# Design review: a nanobody against a bacterial DUF3263 protein

The starting design is a 126-residue nanobody (VHH) with no reliably predicted position on its target, a bacterial DUF3263 domain-containing protein. All structures and binding changes here come from a computational model assessing predicted interfaces, and none is measured.

The target, possibly one domain of the full protein: MPFEYSPEVLQVLAEHGVRPTASTPPALVKDHVTTLYLYELRSLRAAMMREEFPKREYADRVARLRSRYRLMSLSSERWVKKA

The starting design: EVQLVESGGGVVQPGGSLRLSCAASGFTLSDYSIYWYRQAAGIERELIASINILGGTYYVDSVKGRFTISRDNSENTMYLQMNSLRAEDTGLYYCAKIAAFVTDFDPGNTRNVDVWGQGTLVTVSS

Modelled complex:
Amino acid sequence: MPFEYSPEVLQVLAEHGVRPTASTPPALVKDHVTTLYLYELRSLRAAMMREEFPKREYADRVARLRSRYRLMSLSSERWVKKA
Amino acid sequence: EVQLVESGGGVVQPGGSLRLSCAASGFTLSDYSIYWYRQAAGIERELIASINILGGTYYVDSVKGRFTISRDNSENTMYLQMNSLRAEDTGLYYCAKIAAFVTDFDPGNTRNVDVWGQGTLVTVSS
Repeated sequence: MPFEYSPEVLQVLAEHGVRPTASTPPALVKDHVTTLYLYELRSLRAAMMREEFPKREYADRVARLRSRYRLMSLSSERWVKKA
Repeated sequence: EVQLVESGGGVVQPGGSLRLSCAASGFTLSDYSIYWYRQAAGIERELIASINILGGTYYVDSVKGRFTISRDNSENTMYLQMNSLRAEDTGLYYCAKIAAFVTDFDPGNTRNVDVWGQGTLVTVSS
């Protein structure tokens, strides 16, 4: 069953290096994007613990990271046009 | 060395149950989304289920409601509980890991798989 991803979603996914095909279930793409976010979050926390930036900046850096992953807030059925 | 090893396959009658295991070594299973694929004779491996880092699960329609993934992080092992087995469930069952930072992500085909297990055979016959 083919999926028709919206162009806006495809553009945001491409910013993450993610390029689903028409056969890629959106729920699995969202799982992958969530995985990418969690890896970046772990890296950011590790950088804070190594004192690469002041701890007081951590919350703002997490917020900026999270804003690059705004698709995570949209349910995956909203990533595709209705069949 | 990074490995996935499946076990628990066997012969069952229709309506029966099996529990498959996927033991990981050389990496932490819960740091990745892990996938179950199956391969019937004469066709390509097909995705059937997955579990993500947060424990969220996905199932294709043909197994939804009959198969359940679970994960035991202390044993570094994922499981697939298969209930209400049908003849069309017969095949080799593989677990697979996809690298975290792949381009062209599509678990619906197999080109992005980083690590495969060797497979465990499930035969459903009366």

Numbering runs sequentially along each chain and follows no antibody scheme. Each mutant is built on the running best and compared with it.

## CDR2 and CDR3 side chains

Mutant L54I, in CDR2, is predicted to preserve affinity. The swap keeps a hydrophobic side chain of the same size and moves its branch closer to the backbone. Neither version settles convincingly on the target, and the starting design remains the running best.

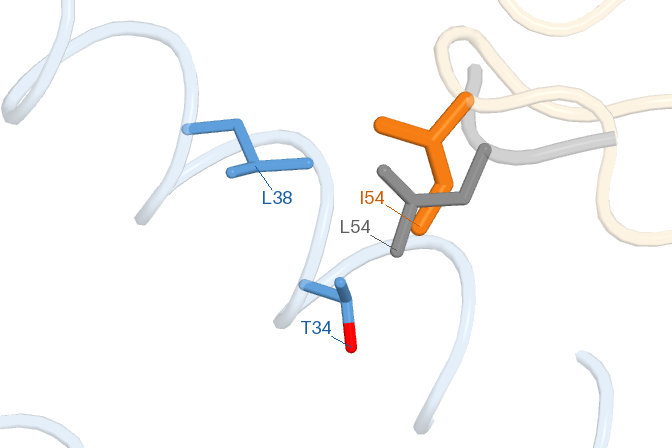
L54I beside target T34 and L38, with the old side chain gray, the new one orange and target residues blue. These views use one predicted model apiece and draw its polar contacts as dashes; the text goes by what most predictions agree on, which may be fewer bonds.

Grafting Y58D/F105V onto the running best loosens its predicted grip. CDR2 trades an aromatic ring for a carboxylate, and CDR3 trades another for a small branched group. Lost hydrophobic surface is a plausible cause, but there is no dependable pose to check, and neither swap is kept.

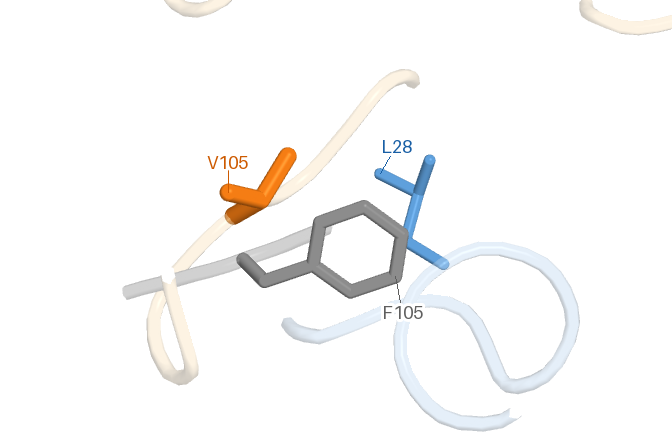
F105V near target L28, with the old binder laid onto the new pose.

Given F105E/D106E, modelled binding drops. In CDR3, a ring becomes a negative charge and the acid next to it grows by one carbon. Placement is uncertain before and after, so contacts cannot explain the decline.

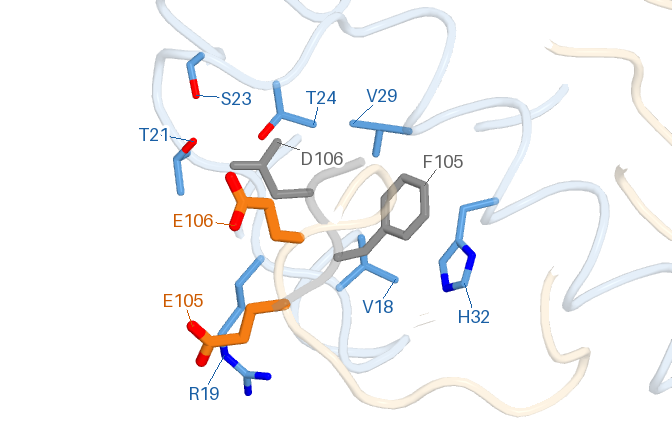
F105E/D106E with target V18, R19, T21, S23, T24, V29 and H32.

## CDR1 near target Y39

For Y32P, the computed verdict is beneficial. The binder now takes a defined pose, in which its P32 only grazes target Y39. So little contact suggests an indirect effect: proline may restrain CDR1 in a useful shape, or removing tyrosine may clear an obstruction. Y32P is carried forward. In this new running best, CDR3 lies along the target loop around R19 to T24 and the helix that follows, while CDR1 and CDR2 mainly meet the helix.

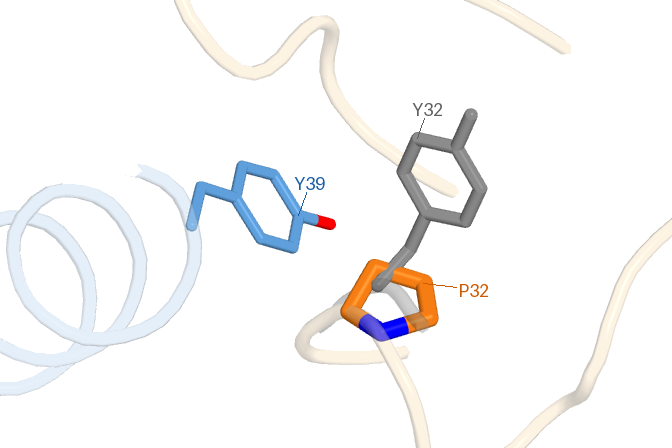
Y32P beside target Y39.

## CDR3 at the junction of target loop and helix

Predicted binding after F105L is far worse than that of the running best. Binder F105 nestles against target T24, L28, V29 and H32, spanning loop and helix, and with leucine the pose becomes uncertain. Hydrophobicity alone seems insufficient here, probably because the broad, flat ring reaches surfaces that leucine cannot cover together.

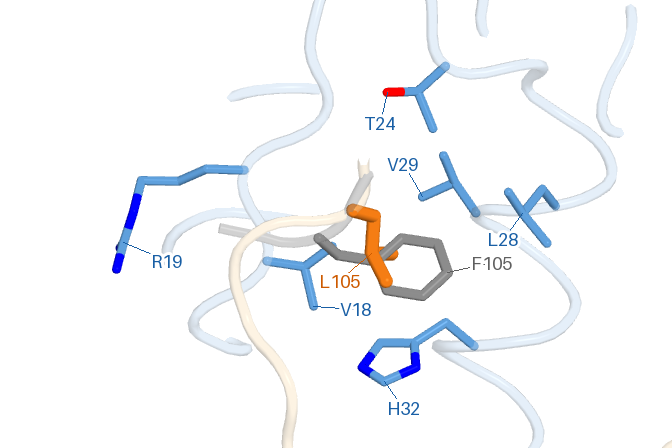
F105L among target V18, R19, T24, L28, V29 and H32.

Introduce T103F/D106Q and the result is a large decline in predicted binding. Binder T103 makes a main-chain hydrogen bond with the backbone of target R19, while D106 rests on target T21 and hydrogen-bonds to T21 and T24. The mutant has no reliable placement. Glutamine's extra length and missing charge may upset those bonds, though the bulky phenylalanine could also contribute.

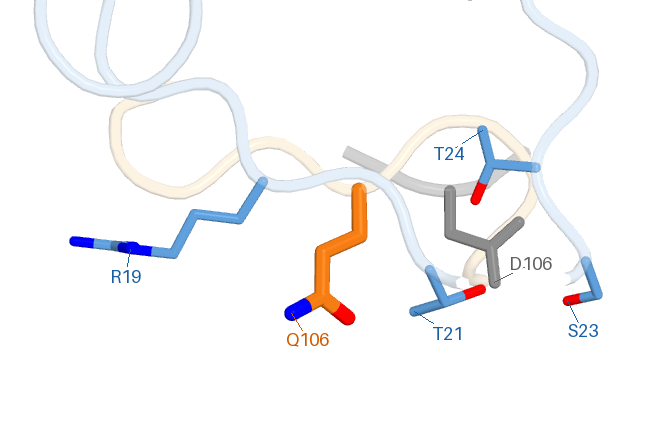
D106Q with target R19, T21, S23 and T24.

Mutant F101Y/P107H is predicted to lower affinity sharply. In the running best, F101 lies against target L36 and P107 against target L28, whereas the mutant finds no clear seat. Both swaps bring polar groups to leucine contacts, and losing proline also frees the CDR3 backbone. Their effects cannot be separated.

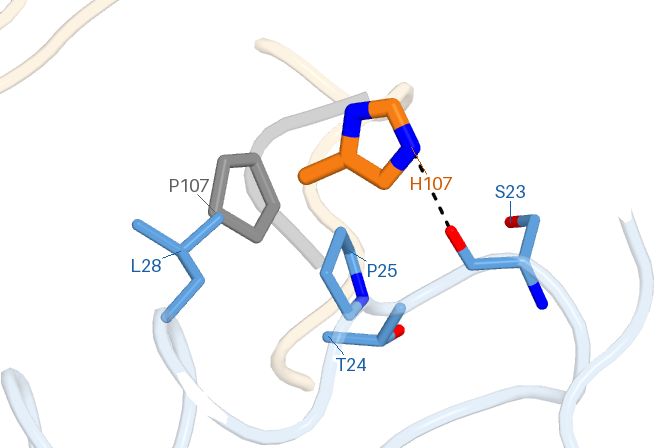
P107H with target S23, T24, P25 and L28.

Grafting F105N onto the running best greatly loosens its modelled grip. A small polar amide replaces the ring that covers target T24, L28, V29 and H32, and the defined pose disappears. Together with the leucine result, this suggests that the patch needs both size and nonpolar surface.

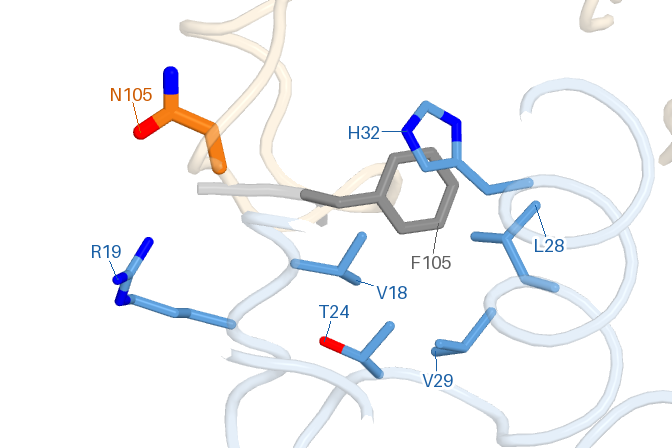
F105N among target V18, R19, T24, L28, V29 and H32.

Given D106R, predicted binding drops steeply. Aspartate's short carboxylate is well suited to accepting hydrogen bonds from target T21 and T24. Arginine is long, positive and a donor, and target R19 nearby might repel it. The mutant cannot be placed with confidence, so which difference matters most remains open.

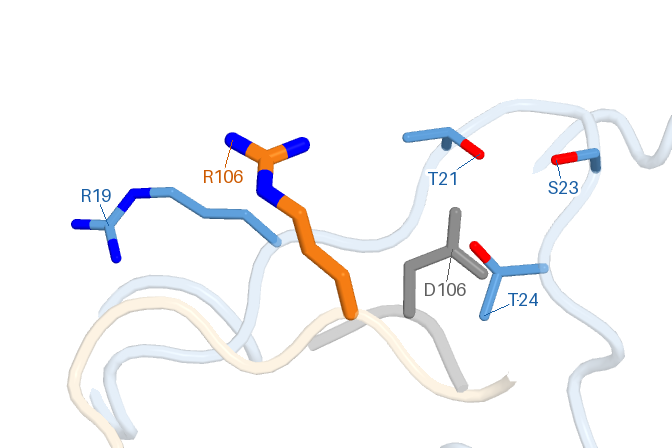
D106R with target R19, T21, S23 and T24.

For A99N/T103Q, the computed verdict is inconsequential. Binder position 99 only brushes target H32 as either alanine or asparagine, and Q103 retains the backbone hydrogen bond to target R19. A marginal contact and a main-chain bond plausibly ask little of the side chains. The running best still carries Y32P alone.

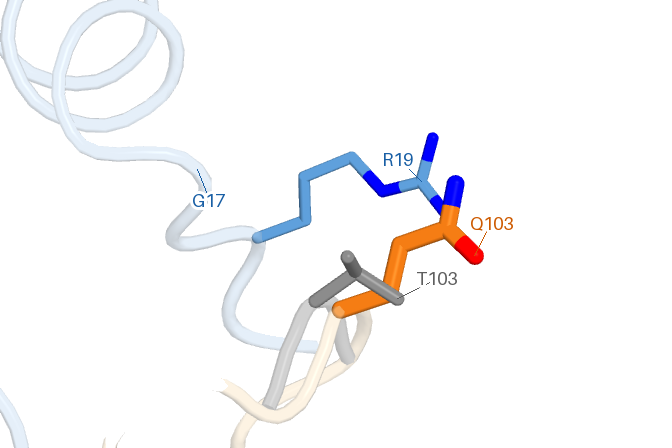
T103Q beside target G17 and R19.

## Along the target helix and its adjoining loop

Modelled binding after S50H/Y58F is far worse than that of the running best. In CDR2, S50 makes glancing contact with target L28 and D31, and Y58 leans on target P25 and L28. The mutant's position is unresolved. Histidine may crowd a space that fits serine, or the tyrosine hydroxyl may matter, and the pair does not distinguish these explanations.

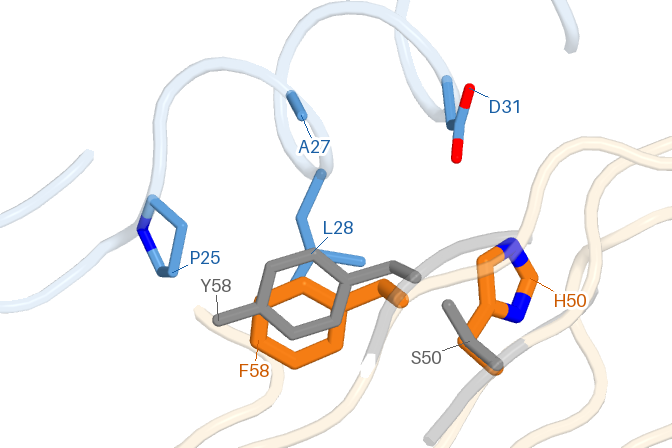
S50H/Y58F with target P25, A27, L28 and D31.

Introduce A100Y and there is no appreciable shift in predicted binding. Binder A100 touches target Y39 and hydrogen-bonds through its backbone to target H32. Tyrosine keeps both contacts and extends over target T35 and L36, but the backbone hydrogen bond from binder D31 to target Y39 is lost. Position 100 evidently has room, though the gain and loss may cancel. The swap is not kept.

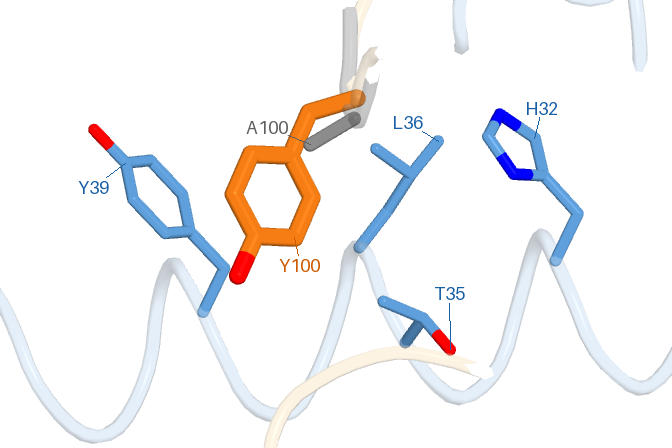
A100Y against target H32, T35, L36 and Y39.

Mutant S50D is predicted to lower affinity severely. Serine sits at the edge of target L28 and D31, and aspartate leaves the binder without a trustworthy pose. A carboxylate between a leucine and another acid would be expected to suffer both poor hydration and repulsion. Simple crowding is also possible and would fit the histidine mutant too.

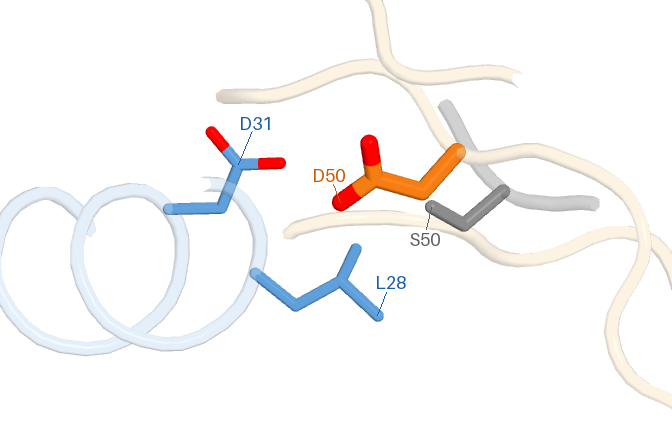
S50D beside target L28 and D31.

Grafting F105R/D106S onto the running best weakens its predicted grip by a wide margin. The pair removes the ring lying on target T24, L28, V29 and H32, along with the carboxylate bonded to target T21 and T24. No convincing pose results. This agrees with the single swaps at both positions, without showing how serine would fare alone.

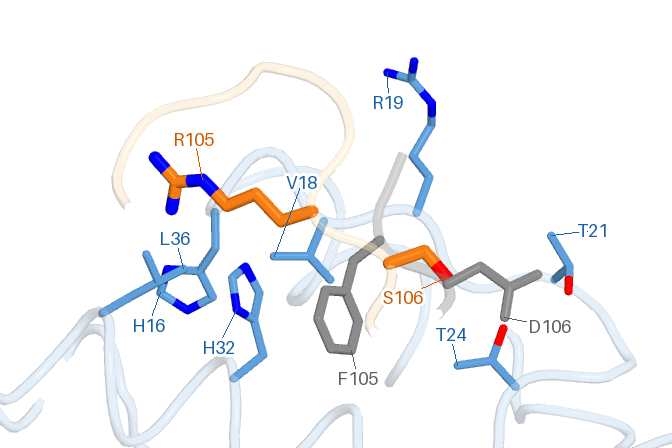
F105R/D106S laid onto the earlier design's pose, with target H16, V18, R19, T21, T24, H32 and L36.

## CDR1 facing the target helix

Given S33Y, computed binding falls sharply. Binder S33 skims target D31 and T35, and with tyrosine the binder no longer docks in a definite way. The ring probably cannot fit so close to the helix. A light contact can mark a tight gap as easily as spare room.

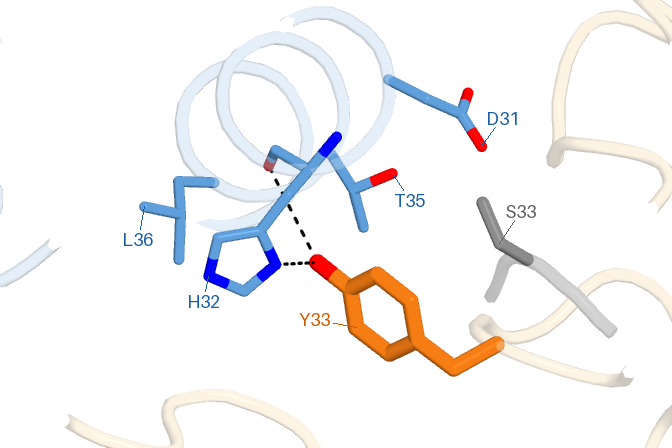
S33Y with target D31, H32, T35 and L36.

For the binder swap D31P, the predicted verdict is detrimental. Binder D31 forms a salt bridge with target R42 and a backbone hydrogen bond to target Y39. Proline removes the charge and places a second rigid residue beside binder P32, and the pose becomes doubtful. Either the lost ion pair or a distorted loop could be responsible.

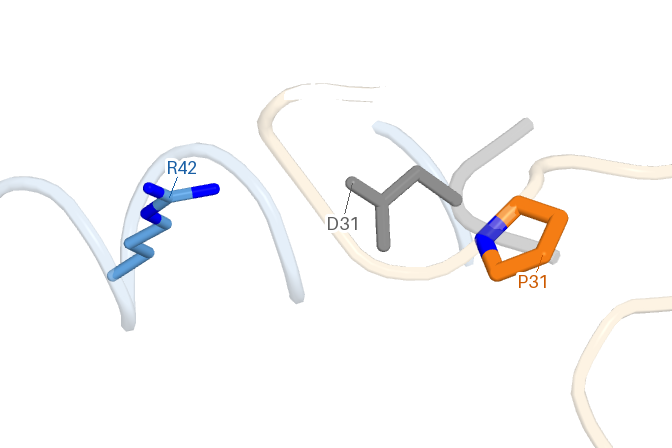
Binder D31P near target R42.

## CDR3 beside target R19 and T21

Predicted binding after D104E is better than that of the running best. Binder D104 forms a salt bridge with target R19, whereas the longer glutamate rests against target T21 instead. Giving up a salt bridge is not an obvious gain, so the contacts do not readily explain the result. The extra carbon may let CDR3 sit more comfortably while keeping its charge. The running best becomes Y32P/D104E.

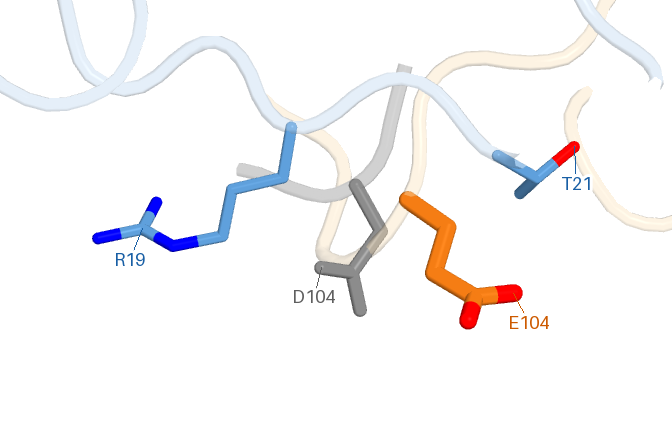
D104E with target R19 and T21.

## The helix face from target T34 to Y39

Introduce I53V/A100L and the result is a large improvement in predicted binding. Binder I53 contacts target T35 and L38, and the smaller valine keeps both while adding T34. Binder A100, in this running best, offers only its backbone hydrogen bond to target H32. Leucine retains that bond and spreads across target T35, L36 and Y39. Elsewhere, binder F101 gains contact with target L36, binder L54 leaves target L38, and binder D31 loses its backbone bond to target Y39.

Closer nonpolar packing along the helix is a reasonable explanation, but neither swap can take the credit alone. Tyrosine at position 100 reaches the same target residues with no predicted benefit, so the difference may lie in leucine's shape, in V53 or in the presence of E104. Both swaps are carried forward.

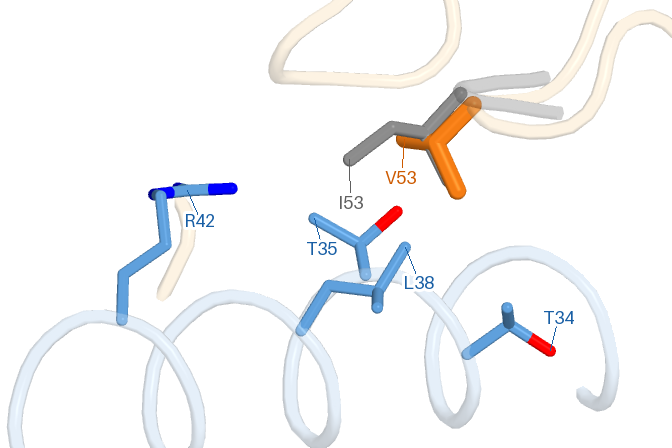
I53V with target T34, T35, L38 and R42.

## The interface as a whole

The best design overall is Y32P/I53V/A100L/D104E, which has a confidently modelled interface and is predicted to bind far better than the start.

Its sequence: EVQLVESGGGVVQPGGSLRLSCAASGFTLSDPSIYWYRQAAGIERELIASINVLGGTYYVDSVKGRFTISRDNSENTMYLQMNSLRAEDTGLYYCAKIALFVTEFDPGNTRNVDVWGQGTLVTVSS

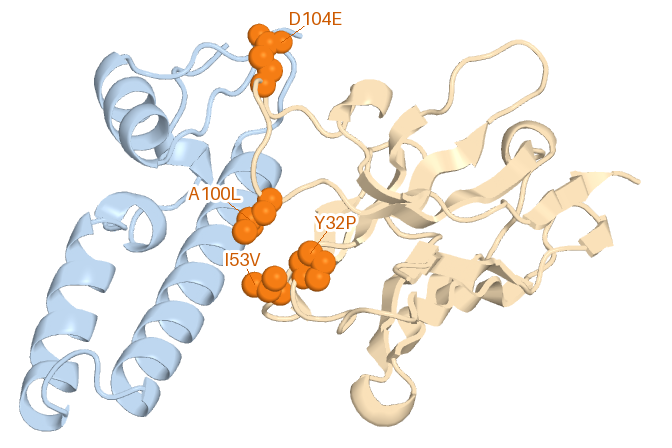
The whole final complex, with the target pale blue, the binder pale orange and side chains that differ from the start as orange spheres.

The predictions favor a binder whose CDR3 holds the junction between the target's loop and helix. Phenylalanine is preferred at binder position 105, where it covers target T24, L28, V29 and H32 and, in the final design, makes backbone hydrogen bonds to R19 and T24. Aspartate is preferred at 106, now bonded to target T21 and S23, and glutamate is favored over aspartate at 104.

Along the helix, the favored surface is mostly nonpolar. Binder L100 and F101 cover target L36 and Y39, binder V53 and L54 meet target T34, and binder Y58 and P107 share target L28. Two polar links accompany this packing, from binder N52 to target D31 and from binder D31 to target R42. Proline is favored at binder position 32, probably for loop shape.

The predictions argue against smaller or polar replacements for binder F105, arginine at 106, proline at 31, a large ring at 33 and an acid at 50. Serine remains the best-supported choice at both 33 and 50, where even slight contact with the target appears to leave little freedom for change.